The starting design is a nanobody (VHH) modelled against a bacterial helix-hairpin-helix domain-containing protein.

Target sequence: MAGGHLILFGIPVDINSASLEDLTALSGIGRKKARQIINYRESSGGFKSVEDLEKVSGIGRKTLDKIASYLTI

Starting binder: QVQLVESGGGLVQPGGSLRLSCAASGSTSSTAIMGWYRQAPGKQRELVAHILGFGITNYADSVKGRFTISRDNAKNTVYLQMNSLKPEDTAVYYCNEKYRPRDSDGRYDSNLEESWGQGTQVTVSS

Modelled complex:
Amino acid sequence: MAGGHLILFGIPVDINSASLEDLTALSGIGRKKARQIINYRESSGGFKSVEDLEKVSGIGRKTLDKIASYLTI
Amino acid sequence: QVQLVESGGGLVQPGGSLRLSCAASGSTSSTAIMGWYRQAPGKQRELVAHILGFGITNYADSVKGRFTISRDNAKNTVYLQMNSLKPEDTAVYYCNEKYRPRDSDGRYDSNLEESWGQGTQVTVSS
């Protein structure tokens, strides 16, 4: 599948390399939050764990609980 | 670890229908990715269908329009409704689950876990 739909094939989304489109396929992640994730990983040198997503503005515990099983690093 | 038990396989005539079930037990999650794969003799295991915890589904092109995956979170069970079966659908069907458990501190510092069922045989023959 070209561009942005890995989770539809059951492939976990790598938060350190995922496209905007792959991120927006996640429940509760719109374009704004997806850009914030990308900005954070670029400025911080990457995520060290899925838990670190909570450090991204706009990403709280409820969102993390919904998506943690669809992610990898 | 999750234990997955498939059922509902059997012998059916071309054009017939079967419904596969996959019951999950152990440490399960309603947000898990669940799916069906199949493997025919002498071939590689291939994806049939996936369902995500929030209800998005995906199908292999060869089964679109004929198969439907669904999920009952209350029973921790995923289903594959197979209609208009063809001889080329003959295979062992395997259930798969991927999920990330919380650690003892309630954090997602654990690894993503994957589990497979033992499989159920589907044979489509006249």

With each chain numbered sequentially, the binder's CDR1 and CDR2 gather around the target's Tyr70, and CDR2 also covers target residues Ile7 to Gly10. CDR3 lies along the target helix bearing Asp65 and Ala68 and reaches across to Glu51. All structures and binding changes here come from a computational model, and none has been measured. Each candidate is made from, and compared with, the incumbent, the best design up to that point.

## Candidate 1: R107Y

Binder Arg107, in CDR3, rests against target Glu51 and forms a salt bridge with it. As a variant of the incumbent, R107Y is predicted to be a weaker binder and is dropped. The model cannot place it reliably, but losing the positive charge beside Glu51 is a plausible cause.

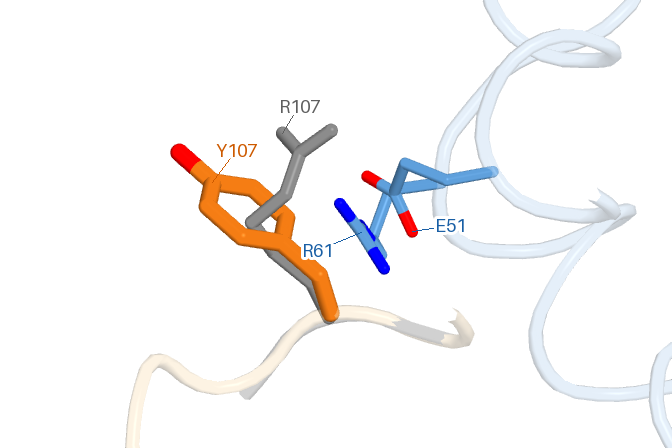
R107Y near target Glu51 and Arg61, with the old side chain gray, the new one orange and target residues blue. In every panel, a dashed line is a polar contact in that particular model; some don't hold up in repeat predictions, and the text doesn't count them.

## Candidate 2: L52K

Binder Leu52, in CDR2, lies against target Ile7 and Tyr70. With L52K, predicted affinity decreases, so the incumbent stays. No dependable pose emerges, though a long, charged side chain probably suits these largely nonpolar neighbours poorly.

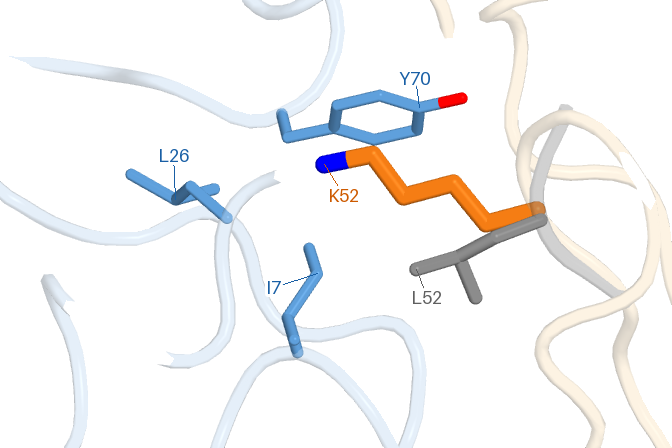
L52K laid onto the earlier design's pose, with target Ile7, Leu26 and Tyr70.

## Candidate 3: F54L and Y99F

Binder Phe54, in CDR2, contacts target Ser27 and Tyr70, while Tyr99, in CDR3, only grazes target Ser69. Together, F54L and Y99F roughly match the incumbent in the model, and neither is kept. Leu54 retains Ser27 but loses Tyr70, and Phe99 remains peripheral. Neither the ring at 54 nor the hydroxyl at 99 seems essential here, although opposing effects could cancel.

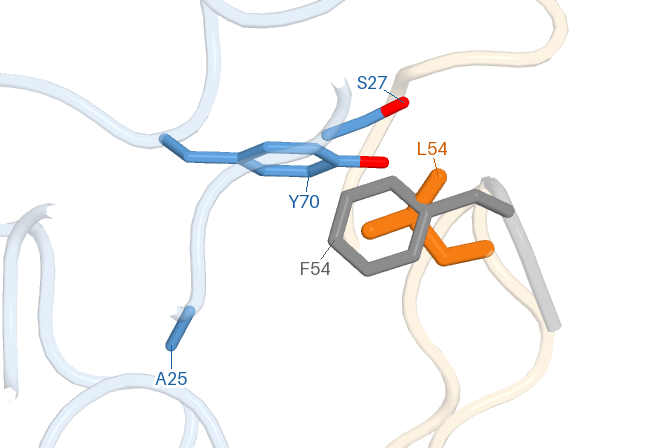
F54L with target Ala25, Ser27 and Tyr70.

## Candidate 4: I33W

Binder Ile33, in CDR1, touches only target Tyr70. In silico, the I33W variant's affinity improves, making it the incumbent. Trp33 keeps Tyr70 and spreads over target Ile7, Gly10, Ile11 and Pro12, while binder His50 stops resting on Gly10. The broad indole probably buries nonpolar surface that isoleucine cannot reach.

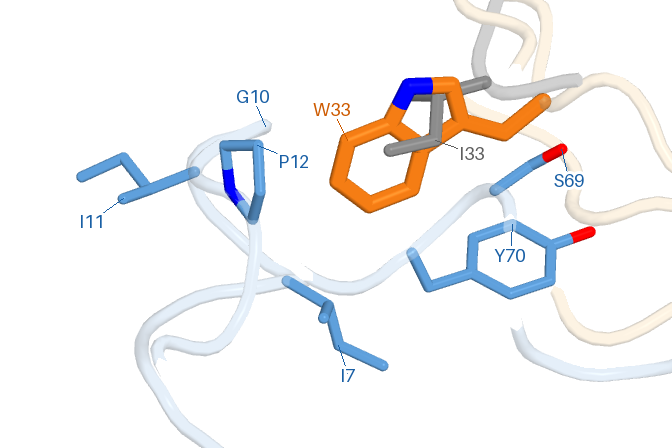
I33W with target Ile7, Gly10, Ile11, Pro12 and Tyr70.

## Candidate 5: R100F and R107H

Binder Arg100, in CDR3, lies across target Val50, Ala68 and Ser69. It hydrogen-bonds to the backbone of Ala68 and Leu71 and, through its own backbone, to Ser69. Binder Arg107 leans on target Glu51. Combining R100F and R107H greatly weakens the predicted interaction, and both are discarded. There is no trustworthy pose, and blame cannot be divided, but phenylalanine has no side-chain hydrogen-bond donor and histidine is short and usually uncharged.

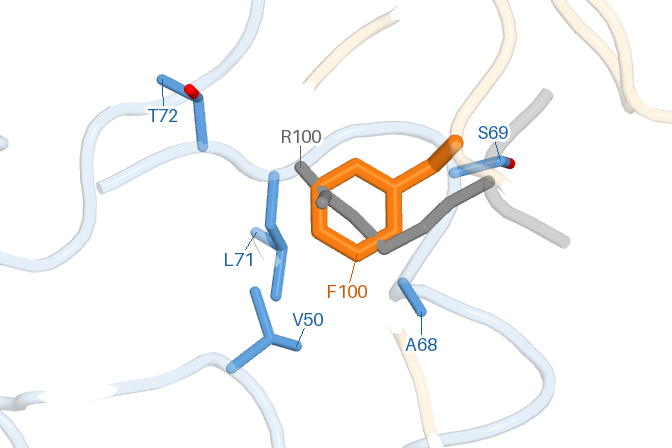
R100F with target Val50, Ala68, Ser69 and Leu71.

## Candidate 6: R100T

This mutation changes binder Arg100 alone, with its reach to target Val50 and the Leu71 backbone. R100T is expected to bind more weakly than the incumbent and is set aside. Thr100 still bonds to target Ala68 and Ser69 but loses Val50 and Leu71, and binder Asp109 loses its hydrogen bond to target Ser49. Threonine appears too short to span the site.

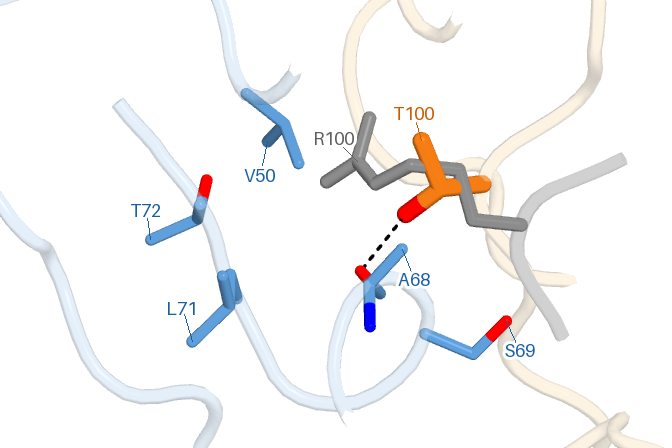
R100T with target Val50, Ala68, Ser69 and Leu71.

## Candidate 7: F54W

In the incumbent, binder Phe54 rests only on target Ser27. With F54W, computed affinity increases, and the mutation is carried forward. Trp54 contacts target Ile7, Leu26, Ser27 and Tyr70. The larger ring system likely fills a mostly hydrophobic patch that phenylalanine only borders.

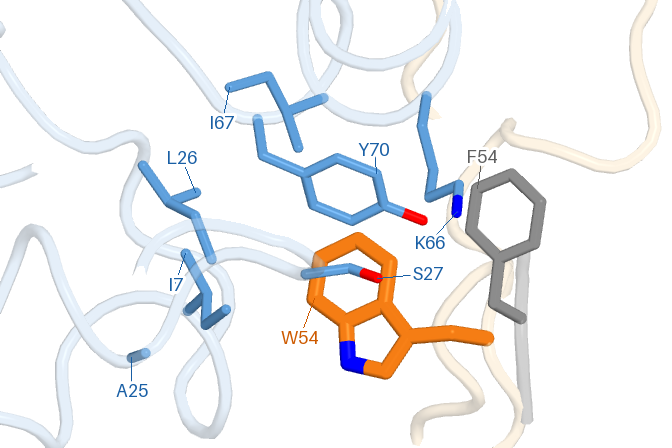
F54W with target Ile7, Leu26, Ser27 and Tyr70.

## Candidate 8: G53V

Binder Gly53, in CDR2, hydrogen-bonds to target Tyr70 through its backbone. G53V outperforms the incumbent in the model and replaces it. Val53 keeps that bond and adds side-chain contact with Tyr70. Binder Trp54 now reaches target Lys66 and Ile67, and binder Lys98 bonds to the target's Gly10 backbone, although binder Thr31 lets go of Lys66 and Tyr70. Fuller burial of the tyrosine may explain the gain, helped by the shift of Trp54.

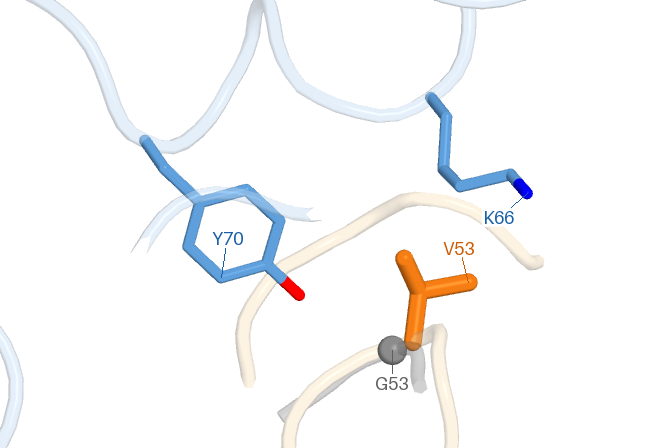
G53V with target Lys66 and Tyr70.

## Candidate 9: W54L

Binder Trp54 now covers target Leu26, Ser27, Lys66, Ile67 and Tyr70. In silico, the W54L variant's affinity declines sharply, so tryptophan stays. Leu54 merely brushes Ser27. Leucine probably seemed harmless in candidate 3 because the phenylalanine it replaced covered little of this patch.

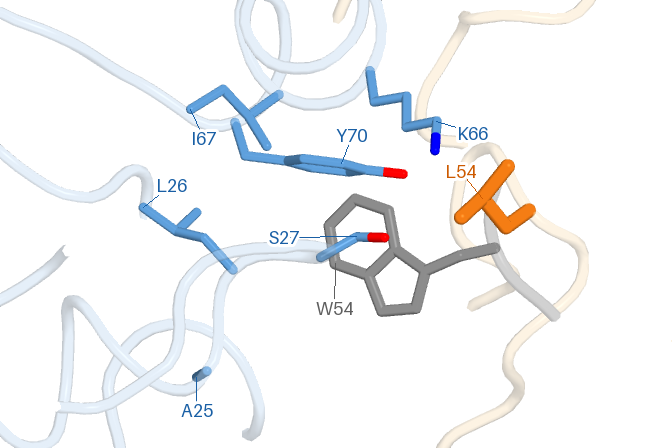
W54L with target Leu26, Ser27, Lys66, Ile67 and Tyr70.

## Candidate 10: L112N

Binder Leu112, late in CDR3, sits against target Pro12 and Ser69. L112N weakens the modelled interaction severely and is not kept. Asn112 trades both contacts for a hydrogen bond to the target's Leu71 backbone, and binder Lys98 disengages from target Gly10 and Pro12. The new bond apparently cannot repay the loss of nonpolar cover over the proline.

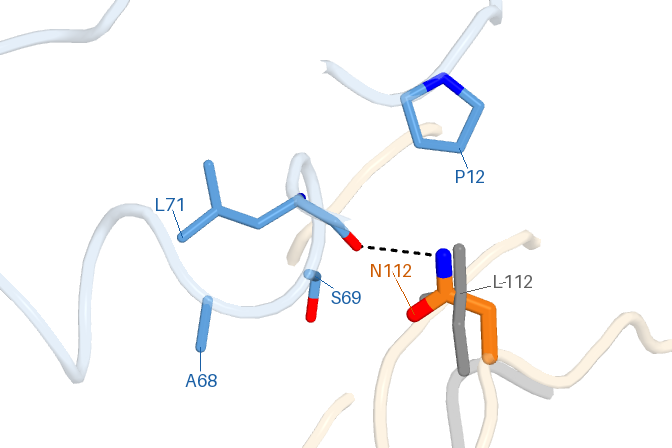
L112N with target Pro12, Ser69 and Leu71.

## Candidate 11: H50M

Binder His50, in CDR2, touches target Ile7 and Leu8 and hydrogen-bonds to the Ile7 backbone. H50M is predicted to be about as effective a binder as the incumbent, which stays. Met50 contacts only Leu8, while binder Leu52 picks up Leu8 and Trp54 regains Ile7. The added packing may offset the lost bond.

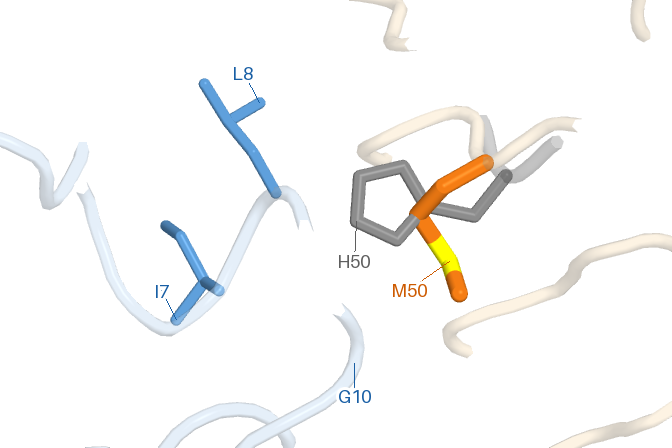
H50M with target Ile7, Leu8 and Gly10.

## Candidate 12: R100N

Binder Arg100 still contacts target Val50 and Ala68 and bonds to Ala68, Ser69 and Leu71. With R100N, predicted affinity falls steeply, and arginine is retained. Like threonine, Asn100 keeps the bonds to Ala68 and Ser69 but misses Val50 and Leu71. Binder Lys98, Tyr108 and Asp109 also lose contacts, suggesting that arginine's long reach helps seat the whole of CDR3.

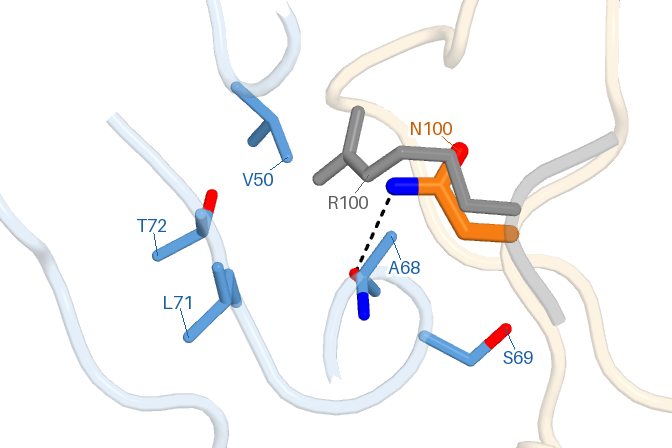
R100N with target Val50, Ala68, Ser69 and Leu71.

## Candidate 13: Y99E

Binder Tyr99 makes only glancing contact with target Ser69. Y99E underperforms the incumbent in the model and is dropped. Glu99 is just as marginal, and binder Asn58 loses its hydrogen bond to the target's Leu8 backbone. The contacts at 99 do not explain the decline.

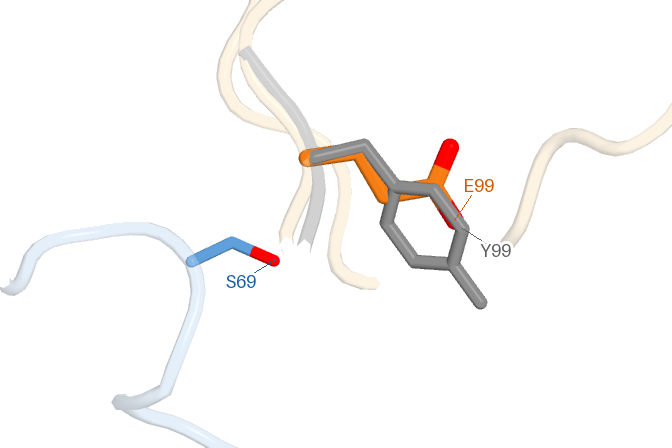
Y99E with target Ser69.

## Candidate 14: R107N

Binder Arg107 is salt-bridged to target Glu51 in the incumbent. In silico, the R107N variant's affinity declines, leaving arginine in place. Asn107 still touches Glu51 but cannot pair with its charge. As with tyrosine, the missing positive charge is the likely cost.

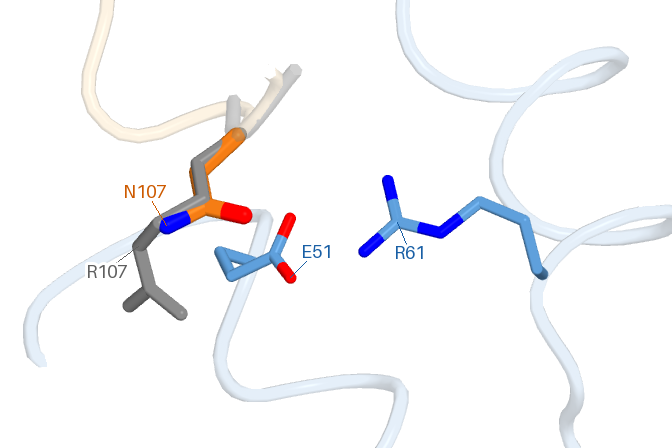
R107N with target Glu51 and Arg61.

## Candidate 15: Y99A

This mutation trims binder Tyr99, at the fringe of target Ser69, to a methyl group. Y99A greatly weakens the predicted interaction and is discarded. Ala99 still skims Ser69, but neighbouring Lys98 loses target Gly10 and Pro12. With phenylalanine apparently tolerated and glutamate not, an aromatic ring here may support the shape of CDR3.

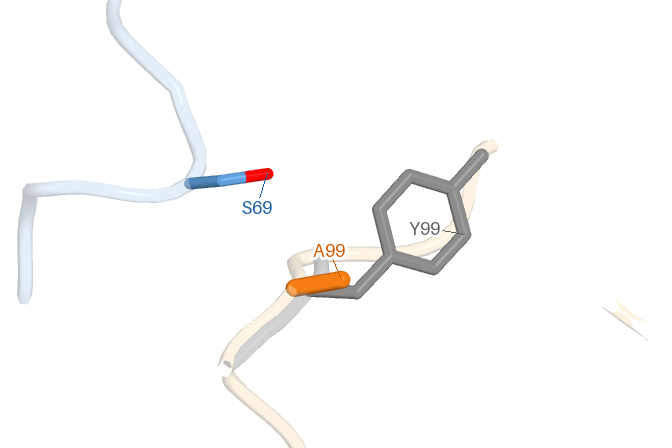
Y99A with target Ser69.

## Candidate 16: G106D

Binder Gly106, in CDR3, hydrogen-bonds to target Arg61 through its backbone. G106D is expected to be a far weaker binder than the incumbent and goes no further. Asp106 keeps the bond but forms no salt bridge with Arg61, and binder Trp54, Lys98 and Tyr108 each lose some packing. The loop may need a backbone shape that glycine adopts most easily.

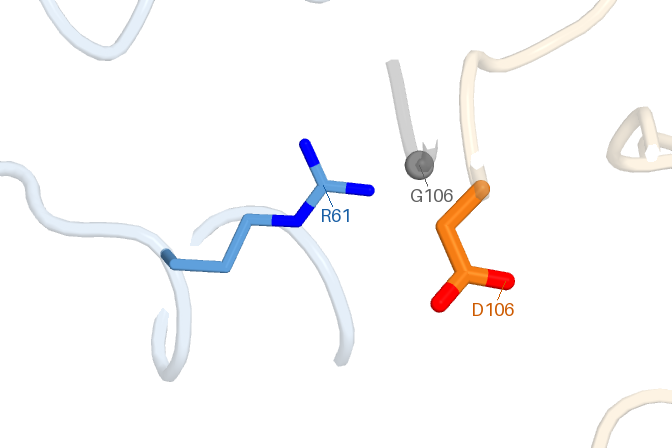
G106D with target Arg61.

## Candidate 17: A32G and L52T

Binder Ala32, in CDR1, is barely in contact with target Tyr70, and Leu52 lies against target Ile7 and Tyr70. With A32G and L52T together, computed affinity increases, and both enter the incumbent. Gly32 bonds through its backbone to Tyr70, while Thr52 keeps only Tyr70. Binder Thr31 gains hydrogen bonds to target Ser69 and Tyr70, and the target's Ile7 backbone now bonds to binder Trp33 instead of His50. Smaller residues may let CDR1 settle closer, but neither mutation can be credited alone.

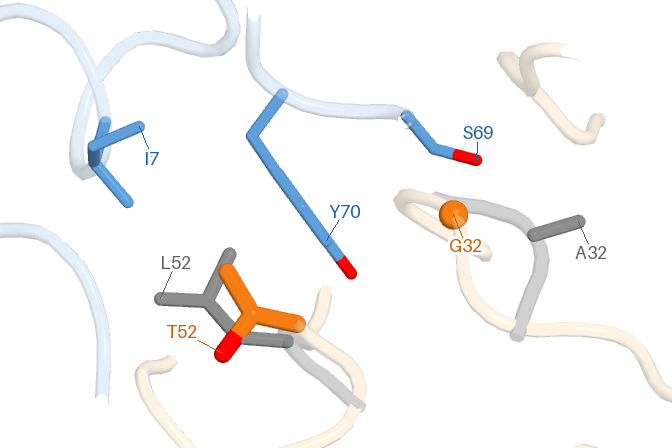
L52T and A32G with target Ile7, Ser69 and Tyr70.

## Candidate 18: G106Q

Binder Gly106 now only just meets target Arg61. G106Q falls far short of the incumbent in the model and is not adopted. The variant has no credible pose to inspect. Since both acidic and neutral replacements fare badly, a need for glycine's conformational freedom is likelier than a charge effect.

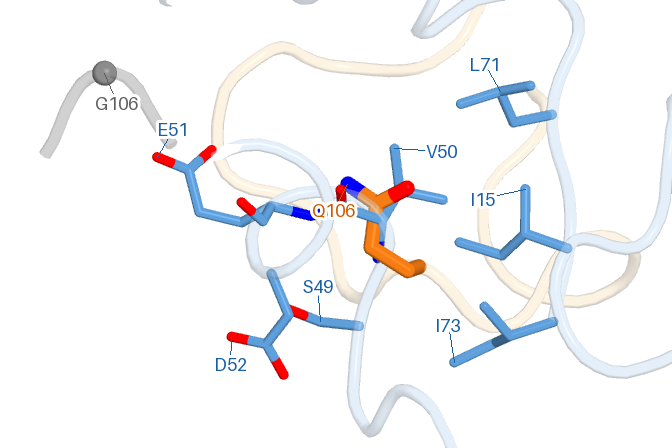
G106Q laid onto the earlier design's pose, with target Ser49, Val50, Glu51 and Asp52.

## The resulting design

The best design is candidate 17, carrying A32G, I33W, L52T, G53V and F54W. It is predicted to bind far better than the start, with a confidently modelled interface.

Final binder: QVQLVESGGGLVQPGGSLRLSCAASGSTSSTGWMGWYRQAPGKQRELVAHITVWGITNYADSVKGRFTISRDNAKNTVYLQMNSLKPEDTAVYYCNEKYRPRDSDGRYDSNLEESWGQGTQVTVSS

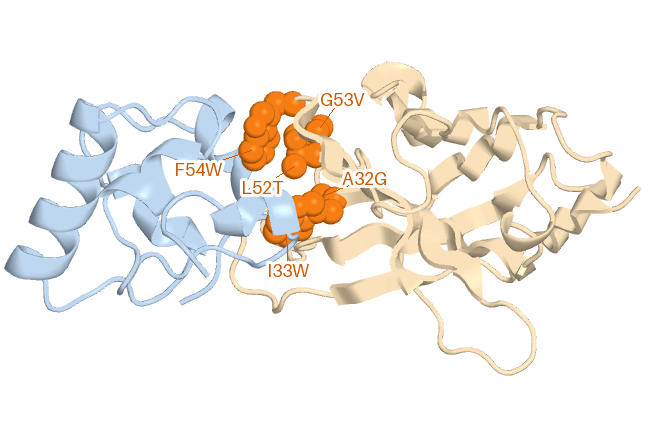
The final complex, with the target pale blue, the binder pale orange and side chains that differ from the start as orange spheres.

The predictions favor enclosing target Tyr70 and covering the nonpolar surface beside it. Binder position 33 does best with tryptophan over target Ile7 and Gly10 to Pro12, and position 54 with tryptophan against target Ile7, Leu26 and Ser27. Valine at 53 adds packing on Tyr70, which the binder backbone at 31 to 33 and at 53 also hydrogen-bonds. Glycine at 32 and threonine at 52 are favored as a pair, and position 50 accepts histidine or methionine.

In CDR3, the predictions favor the original chemistry: Arg100 long enough to reach target Val50 and the Leu71 backbone, Arg107 paired with target Glu51, and nonpolar Leu112 over target Pro12. Binder Arg102 and Tyr108 engage target Asp65, though neither is tested. The changes to avoid are lysine at 52, a smaller residue at 54, a short one at 100, a neutral one at 107 and asparagine at 112. Position 99 should stay aromatic and 106 should stay glycine, even though both make little contact with the target.